Scientist: The target is a bacterial MazF toxin protein: MRNAGDVVLFRFPQADLAEGKLRPALLLGKLPGEFDDWLTCMVSSQTRHYLPDFDEIVQEGDPDFARSGLKLESVIRVGRLAVIEGDHLLGEVGRITDERLKRIKRHLADWVLE

The starting binder is an antibody Fv: VH: QVQLQESGPGLVKPSETLSLTCTVSGFSVNDRWNHWVRQAPGKGLEWLGVILPRGSATYNTPFTSRLTISVDTSKNQFSLKLSSVTAADTAVYYCARLDDWALEHWGQGTLVTVSS VL: EIVLTQSPDFQSVTPKEKVTITCRASQSVSILLHWYQQKPDQSPKLLIKHIDTLMSGIPSRFSGSGSGTDFTLTINSLEAEDAATYYCQQSLGDPYTFGQGTKLEIK

Structure prediction before any mutation:
């Protein structure tokens, strides 16, 4: 069962064919309606894209680094939203803390309402 | 290409410290998680521990008091020290590298014998 | 700790036959279940990652399947060079763990 705050793995259809690499995404919530669609934030190991006071970085030593399932220090790109169909979500690998999820949702909501 | 190569003494006396080094080539030791795995003669694979890019290490529970894994980024190496060894620590020691959530790359292994 | 239990421990098999090796996890490992082949005096070699993704250069007679806690490695038409010990391994939980191994021999 998928929940907001879960870190999941997915594979872009036809987008990246190099060695079949998996990519992490953070689930923000299931979209309303009957379709199994999920609003997500992209997660990237390219930490140079981190936007202070907006994005979140999950670092070695953070309380949720191990439980998130992330294998690299990673940026959760709060503004890099995507809707991913459930059929493309391959499996959960962990979850972030509830406190981090609340910060992400707050930053996104505040930005959208501006 | 990605290559991992174990090096170190093949013979270690009981009660001393076993010390091994894995040299990584083809990419930076800091780009991925790097692991040590061992295999006693005739036995299965046993995961020992991992070192993360920033030097944080995690060890399998039986080894937490004796095992240290470290990284030397200037030499592109990571290392294992196992203290207070006994004959039970005789094994082939492998270094391995996590890529794409799997242990994709392995060294050739080095046999370490603990004997007088 | 996530325990992986393989079955069988040992199997003697006639060439061209289908071989099935199972791996059961004590709790879910999601899709982070991998299979390795190890021939005598060699390092383990990754055959299949993420349950069913065949590594480059591995013959198509190998396949993986399963979900969550129950996984299977299949060799559809055994060749003589497939005599080896096979291990499942999970990379979800800390510590990483291996199954105890399944040794295949050719009759």
């Amino acid at each position: 069962m998928r929940n907001a705050g879960d870190v999941v793995l997915f594979r872009f259809p036809q987008a990246d064919l190099a060695e079949g690499k998996l990519r992490p995404a953070l689930l923000l919530g299931k979209l309303p309606g009957e379709f199994d669609d999920w609003l997500t934030c992209m997660v990237s190991s390219q930490t140079r894209h981190y936007l202070p006071d907006f994005d979140e970085i999950v670092q070695e030593g953070d309380p949720d680094f191990a439980r998130s399932g992330l294998k690299l220090e990673s940026v959760i790109r709060v503004g890099r939203l995507a809707v991913i169909e459930g059929d493309h979500l391959l499996g959960e690998v962990g979850r972030i803390t509830d406190e981090r999820l609340k910060r992400i949702k707050r930053h996104l909501a505040d930005w959208v309402l501006e | 290409q990605v290559q991992l190569q174990e090096s170190g003494p093949g013979l270690v006396k009981p009660s001393e410290t076993l010390s091994l080094t894995c040299t990584v080539s083809g990419f930076s030791v800091n780009d991925r998680w790097n692991h040590w795995v061992r295999q006693a003669p005739g036995k299965g694979l046993e995961w020992l521990g991992v070192i993360l890019p920033r030097g944080s290490a995690t060890y399998n529970t039986p080894f937490t008091s004796r095992l240290t894994i470290s990284v030397d980024t200037s030499k592109n190496q990571f290392s294992l020290k196992l203290s207070s060894v006994t004959a039970a620590d005789t094994a082939v020691y492998y270094c391995a590298r996590l890529d794409d959530w799997a242990l994709e790359h392995w060294g050739q292994g080095t046999l370490v014998t603990v004997s007088s | 700790e996530i325990v992986l239990t393989q079955s069988p421990d040992f199997q003697s098999v006639t060439p061209k036959e289908k071989v099935t090796i199972t791996c059961r996890a004590s709790q879910s490992v999601s899709i982070l279940l991998h299979w390795y082949q190890q021939k005598p005096d060699q390092s383990p070699k990754l055959l299949i990652k993420h349950i069913d993704t065949l590594m480059s250069g591995i013959p198509s007679r190998f396949s993986g399947s399963g979900s969550g806690t129950d996984f299977t490695l299949t060799i559809n038409s055994l060749e003589a060079e497939d005599a080896a010990t096979y291990y499942c391994q999970q990379s979800l939980g800390d510590p990483y763990t291996f199954g105890q191994g399944t040794k295949l021999e050719i009759k």

Where do they meet?

Colleague: Every structure and outcome here is computed, not measured. The site is mostly loops and strands. Both antibody chains surround the target's Lys71, with a hydrophobic patch of Leu9, Leu22 and Pro24 nearby. The heavy chain also reaches Lys21, Glu60, Phe65 and Glu73, and the light chain meets the strand from Leu90 to Val93. Binder residues carry H: or L: for heavy or light, target residues have no prefix, and each chain is numbered sequentially.

Scientist: In CDR-L3, L:Leu92 rests against Val93. What does L:L92M do?

Colleague: That design ranks far worse than the start and has no reliable bound pose. Methionine is hydrophobic too, so leucine's branched shape may be what suits this spot.

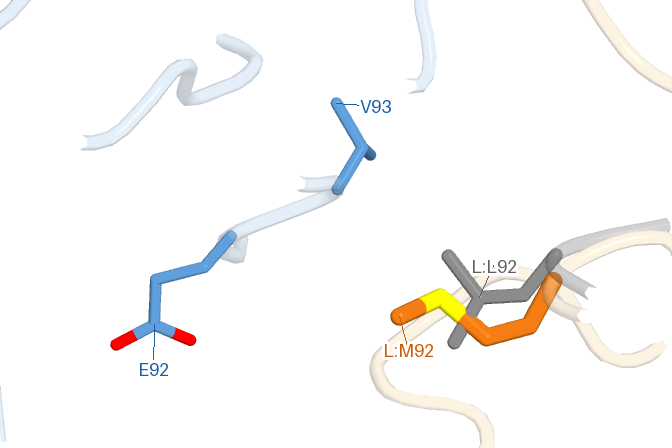
L:L92M near the target's Glu92 and Val93, with the old side chain gray, the new one orange and target residues blue. Dashes in these pictures mark polar contacts in a single prediction; the discussion ignores those that don't recur across predictions.

Scientist: H:Asp100 in CDR-H3 touches Lys21 and hydrogen-bonds to the Leu22 backbone. How about H:D100Q?

Colleague: It ranks about level, so the start remains the working design. Glutamine keeps both interactions, suggesting that they need no negative charge. Nearby, H:Asp99 loses its salt bridge to Lys21 and H:Trp101 its contact with Leu22.

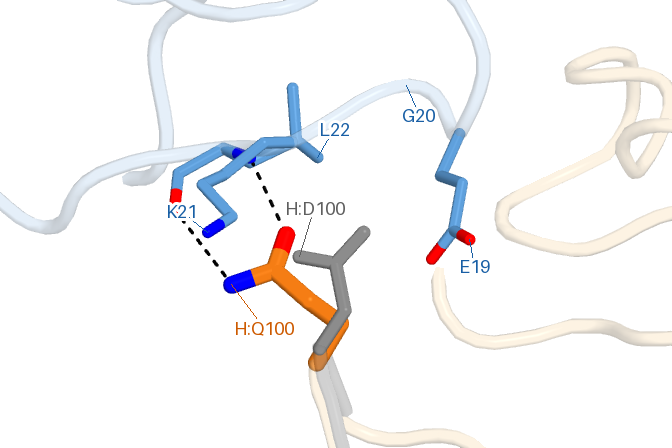
H:D100Q beside the target's Lys21 and Leu22.

Scientist: What about L:S30N, where the CDR-L1 serine hydrogen-bonds to the backbone of Glu92?

Colleague: It is a much poorer predicted binder, with an uncertain placement on the target. Asparagine can form hydrogen bonds too, but its extra bulk may not fit so close to the strand.

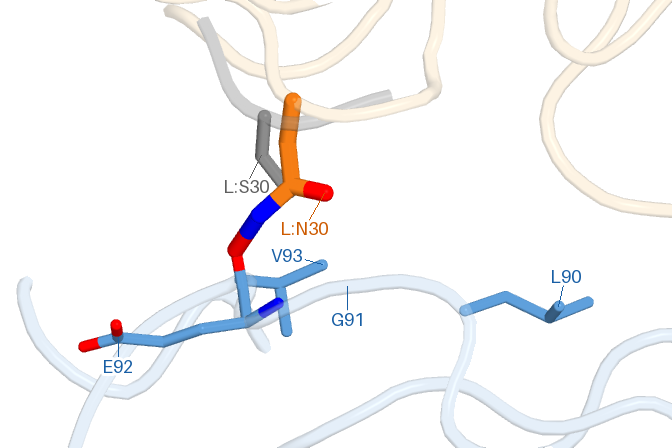
L:S30N with target residues Leu90 through Val93.

Scientist: L:L92Y puts an aromatic ring where leucine meets Val93. How does that fare?

Colleague: It ranks far lower, and its contacts cannot be assigned with confidence. Taken with methionine, this suggests that the position needs a particular fit, which neither a flexible chain nor a broad ring supplies.

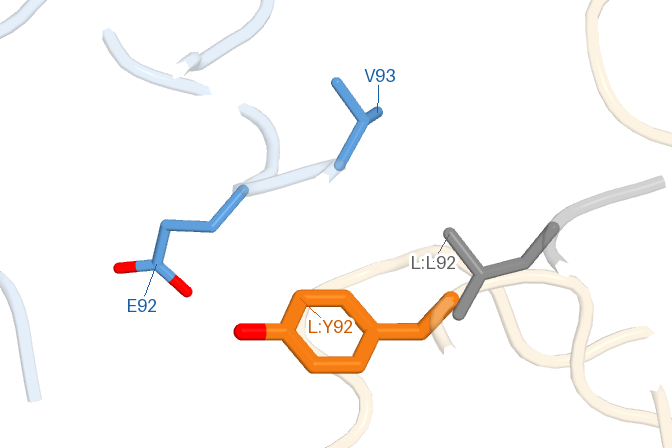
L:L92Y next to the target's Glu92 and Val93.

Scientist: And L:S30Y, replacing the serine that bonds to the Glu92 backbone?

Colleague: The change is computed to be strongly unfavorable, and no dependable complex emerges. Both replacements are larger than serine, which points to limited room for reaching that backbone.

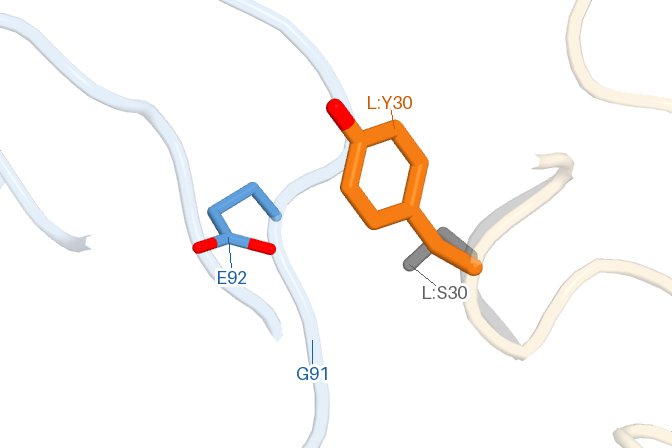
L:S30Y alongside the target's Gly91 and Glu92.

Scientist: H:Trp101 in CDR-H3 lies against Leu9, Leu22, Pro24 and Lys71, and hydrogen-bonds to the Gly69 backbone. What happens with H:W101A?

Colleague: The design is predicted to bind far worse, and its pose is unresolved. Alanine's methyl group presumably cannot span the hydrophobic patch as the indole does, and it offers no side-chain hydrogen bond.

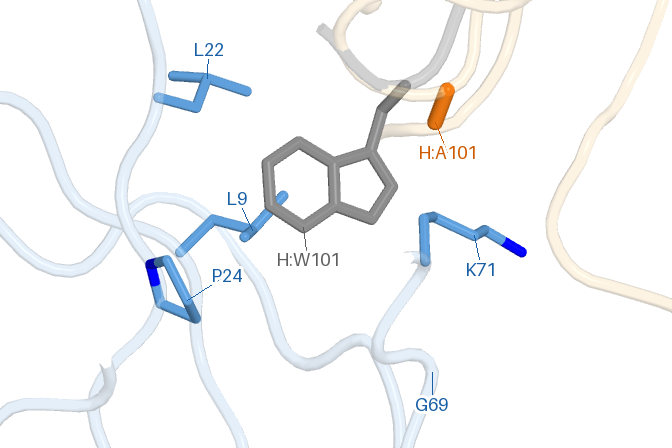
H:W101A among the target's Leu9, Leu22, Pro24, Gly69 and Lys71.

Scientist: In the same loop, H:Leu98 leans on Lys71. What does H:L98F give?

Colleague: The ranking is essentially unchanged, and leucine stays. Phenylalanine also lies against Lys71, so either nonpolar side chain seems able to cover the lysine's hydrocarbon stem.

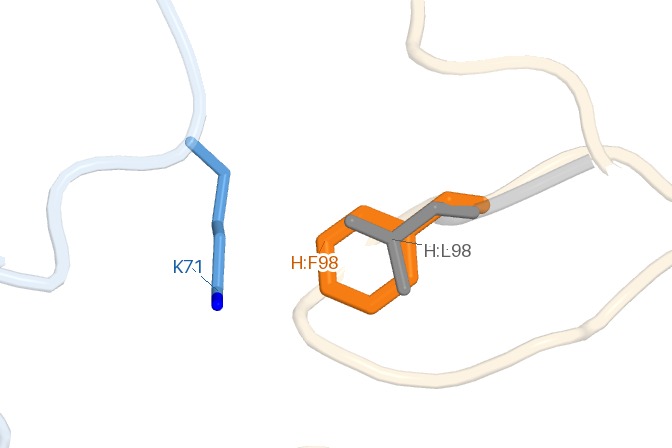
H:L98F beside the target's Lys71.

Scientist: Its neighbor H:Asp99 forms a salt bridge with Lys21. How does H:D99I compare?

Colleague: It ranks far worse, without a trustworthy binding geometry. Isoleucine cannot pair with the lysine's charge, which is a plausible cost. But that bridge also disappears in H:D100Q with little effect, so isoleucine may disturb the loop's shape as well.

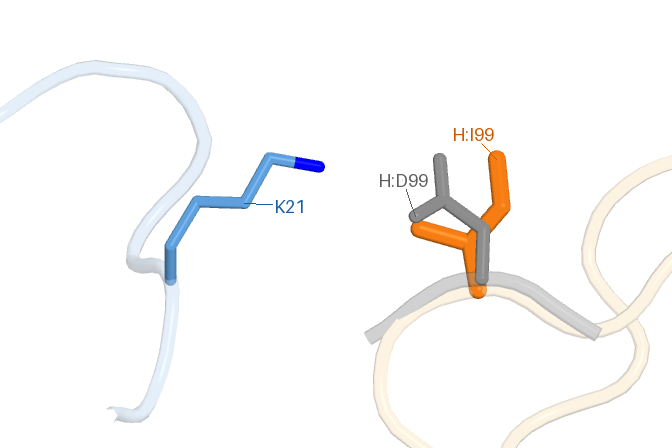
H:D99I near the target's Lys21.

Scientist: In CDR-H2, H:Arg54 touches Glu60, bonds to it through the arginine's backbone, and forms a salt bridge with Glu73. What about H:R54Y?

Colleague: This is a far poorer predicted binder, and where it sits is unclear. Tyrosine removes a positive charge from an acidic part of the site, which probably accounts for some of the drop.

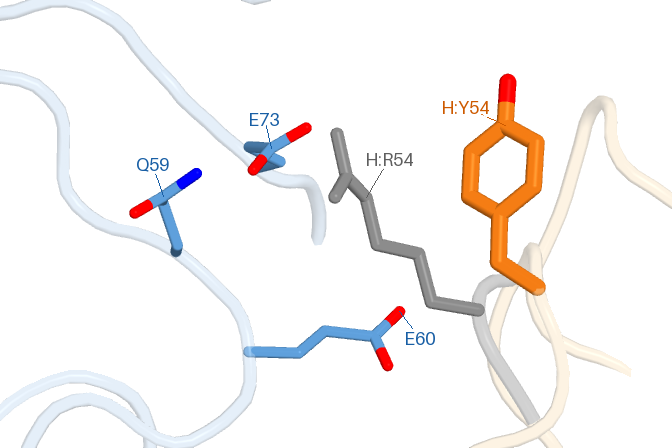
H:R54Y with the target's Gln59, Glu60 and Glu73.

Scientist: H:D100T replaces the aspartate that meets Lys21 and the Leu22 backbone. What is the result?

Colleague: It is computed to be highly unfavorable, with no settled pose. Since glutamine is tolerated, lost charge is an unlikely explanation. Threonine branches close to the backbone and may lack the reach for that hydrogen bond, or may strain the loop.

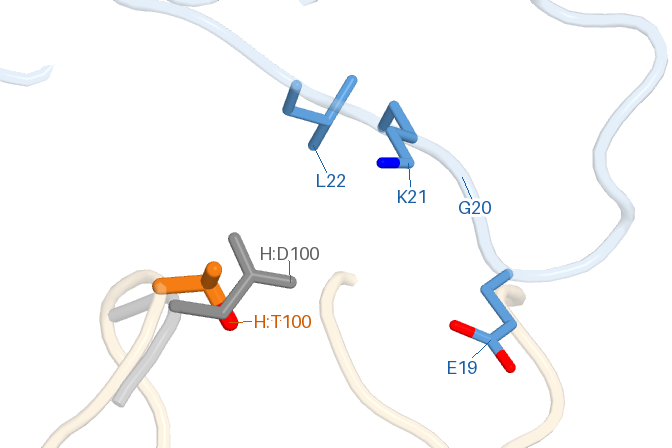
H:D100T beside target residues Glu19 through Leu22.

Scientist: H:Leu52 in CDR-H2 sits against Glu60 and Phe65. What comes of H:L52K?

Colleague: It ranks about the same and is not carried forward. Lysine only grazes Glu60 and lacks the Phe65 contact. The leucine's packing therefore looks dispensable, while a positive charge near Glu60 brings no clear gain.

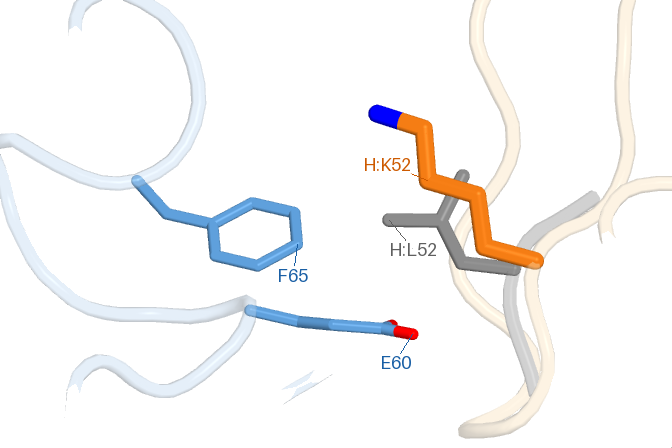
H:L52K near the target's Glu60 and Phe65.

Scientist: And H:S56T, at the CDR-H2 serine that only brushes Glu60?

Colleague: It ranks better and becomes the working design. Threonine hydrogen-bonds to Glu60. It retains the hydroxyl, and its added methyl group may hold that hydroxyl facing the glutamate.

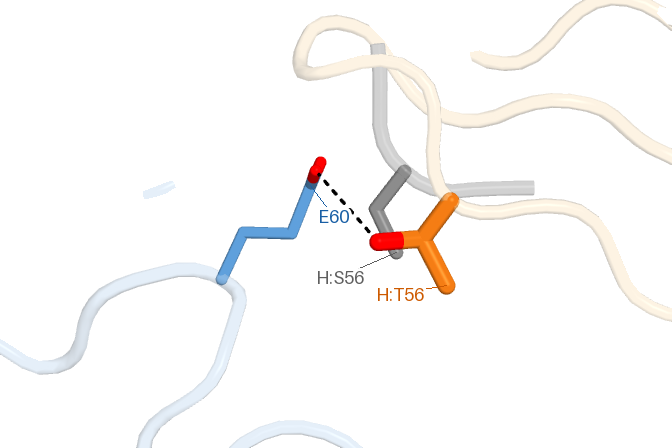
H:S56T next to the target's Glu60.

Scientist: On that background, what does H:L98D do, where leucine contacts Lys71?

Colleague: It ranks lower than the working design. Aspartate forms a salt bridge with Lys71 and H:Leu52 picks up contact with Phe65, but H:Asp100 loses its hold on Lys21 and the Leu22 backbone. The new charge pair apparently does not repay those losses and the missing nonpolar cover.

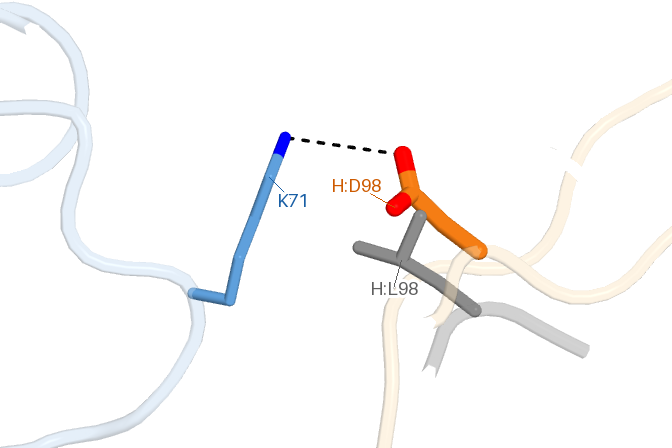
H:L98D with the target's Lys71.

Scientist: H:Thr56 now hydrogen-bonds to Glu60. What about H:T56H?

Colleague: That design is predicted to bind much worse, so threonine stays. The pose is too uncertain to read, but an imidazole ring may be too bulky where serine and threonine fit.

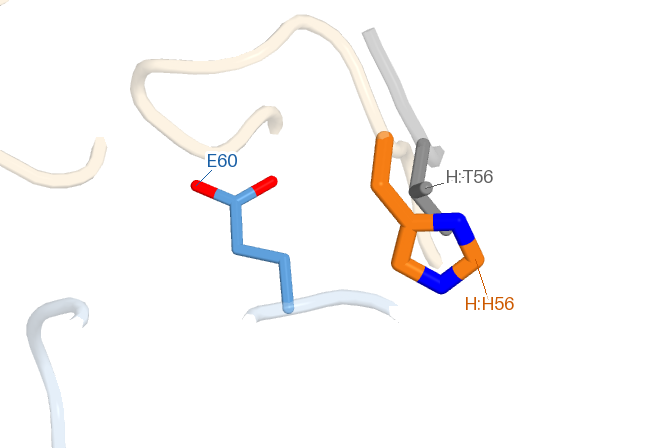
H:T56H near the target's Glu60.

Scientist: The adjacent H:Ala57 has no consistent contact with the target. How does H:A57T rank?

Colleague: Higher, and it joins H:S56T in the working design. The threonine makes no lasting target contact either, so the contacts do not explain the gain.

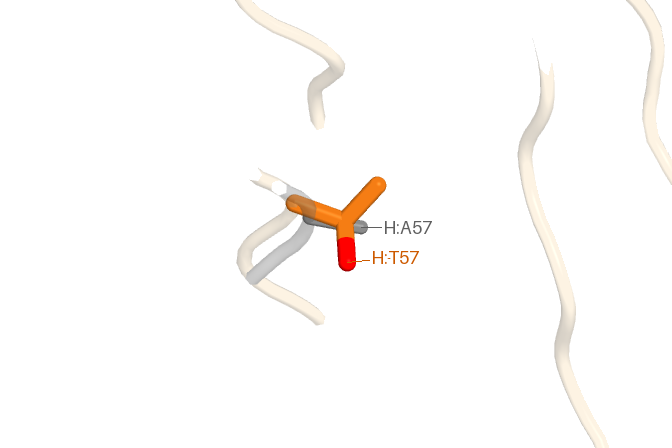
H:A57T, with no target residue close enough to be drawn.

Scientist: In CDR-H1, H:Trp33 presses against Phe65 and Lys71 and hydrogen-bonds to the Lys71 backbone. What does H:W33Q do?

Colleague: It ranks far better and is kept. Glutamine preserves the hydrogen bond and packing at Lys71 while giving up Phe65. Elsewhere, H:Pro53 now meets Leu72, L:Leu32 meets Leu9, and the L:Leu92 backbone bonds to Lys71. H:Arg54 loses its packing against Glu73, and L:Ile31 leaves Leu9 and Leu22. The slimmer side chain may let both chains settle more closely around the Lys71 loop.

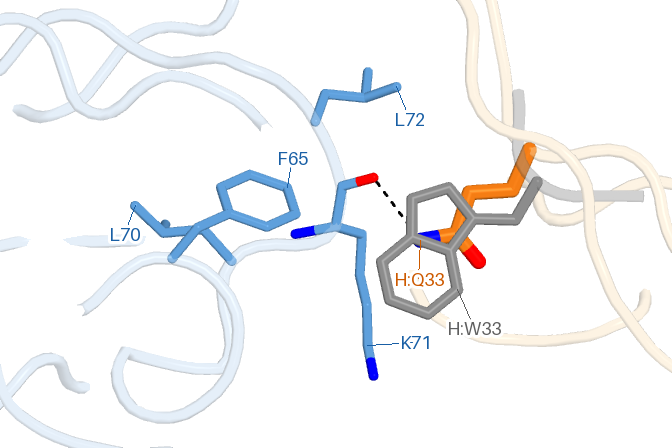
H:W33Q among the target's Phe65, Leu70, Lys71 and Leu72.

Scientist: Which design ranks best overall?

Colleague: The one carrying H:W33Q/H:S56T/H:A57T. It is predicted to bind far better than the start, with a confidently modelled interface. Its sequence is: VH: QVQLQESGPGLVKPSETLSLTCTVSGFSVNDRQNHWVRQAPGKGLEWLGVILPRGTTTYNTPFTSRLTISVDTSKNQFSLKLSSVTAADTAVYYCARLDDWALEHWGQGTLVTVSS VL: EIVLTQSPDFQSVTPKEKVTITCRASQSVSILLHWYQQKPDQSPKLLIKHIDTLMSGIPSRFSGSGSGTDFTLTINSLEAEDAATYYCQQSLGDPYTFGQGTKLEIK

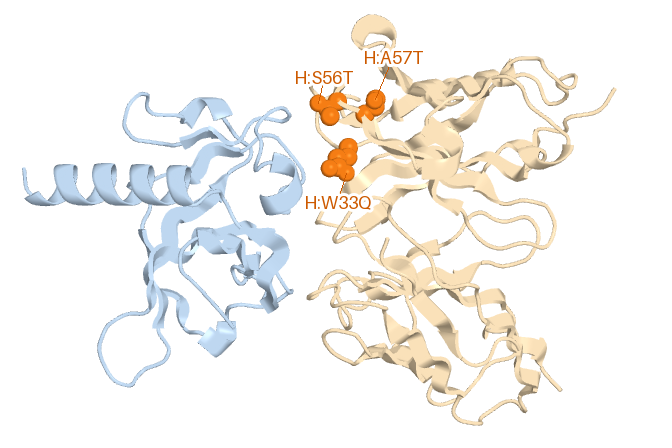
The whole final complex, with the target pale blue, the binder pale orange and side chains that differ from the start as orange spheres.

Scientist: What does this target want from a binder?

Colleague: The predictions favor tryptophan at H:101 across the hydrophobic patch, and a close fit around Lys71. That lysine forms hydrogen bonds with H:Gln33, L:Tyr96 and the backbones of L:Ser91 and L:Leu92, and gets nonpolar cover from H:98, where leucine or phenylalanine serves. At H:33, glutamine is much preferred to tryptophan.

Near Glu60 and Glu73, they favor positively charged H:Arg54 and the small hydroxyl side chain of H:Thr56, with H:Thr57 helping for unclear reasons. At Lys21 and Leu22, they favor acidic H:Asp99 and a polar H:100 that can reach the target's backbone, either aspartate or glutamine. Along the strand, small L:Ser30 and branched L:Leu92 are preferred.

They argue against larger residues at L:30, a ring at H:56, methionine or tyrosine at L:92, and threonine at H:100. They also disfavor trimming H:Trp101, trading the charges at H:54 and H:99 for more hydrophobic groups, and placing aspartate at H:98, even though it forms a salt bridge.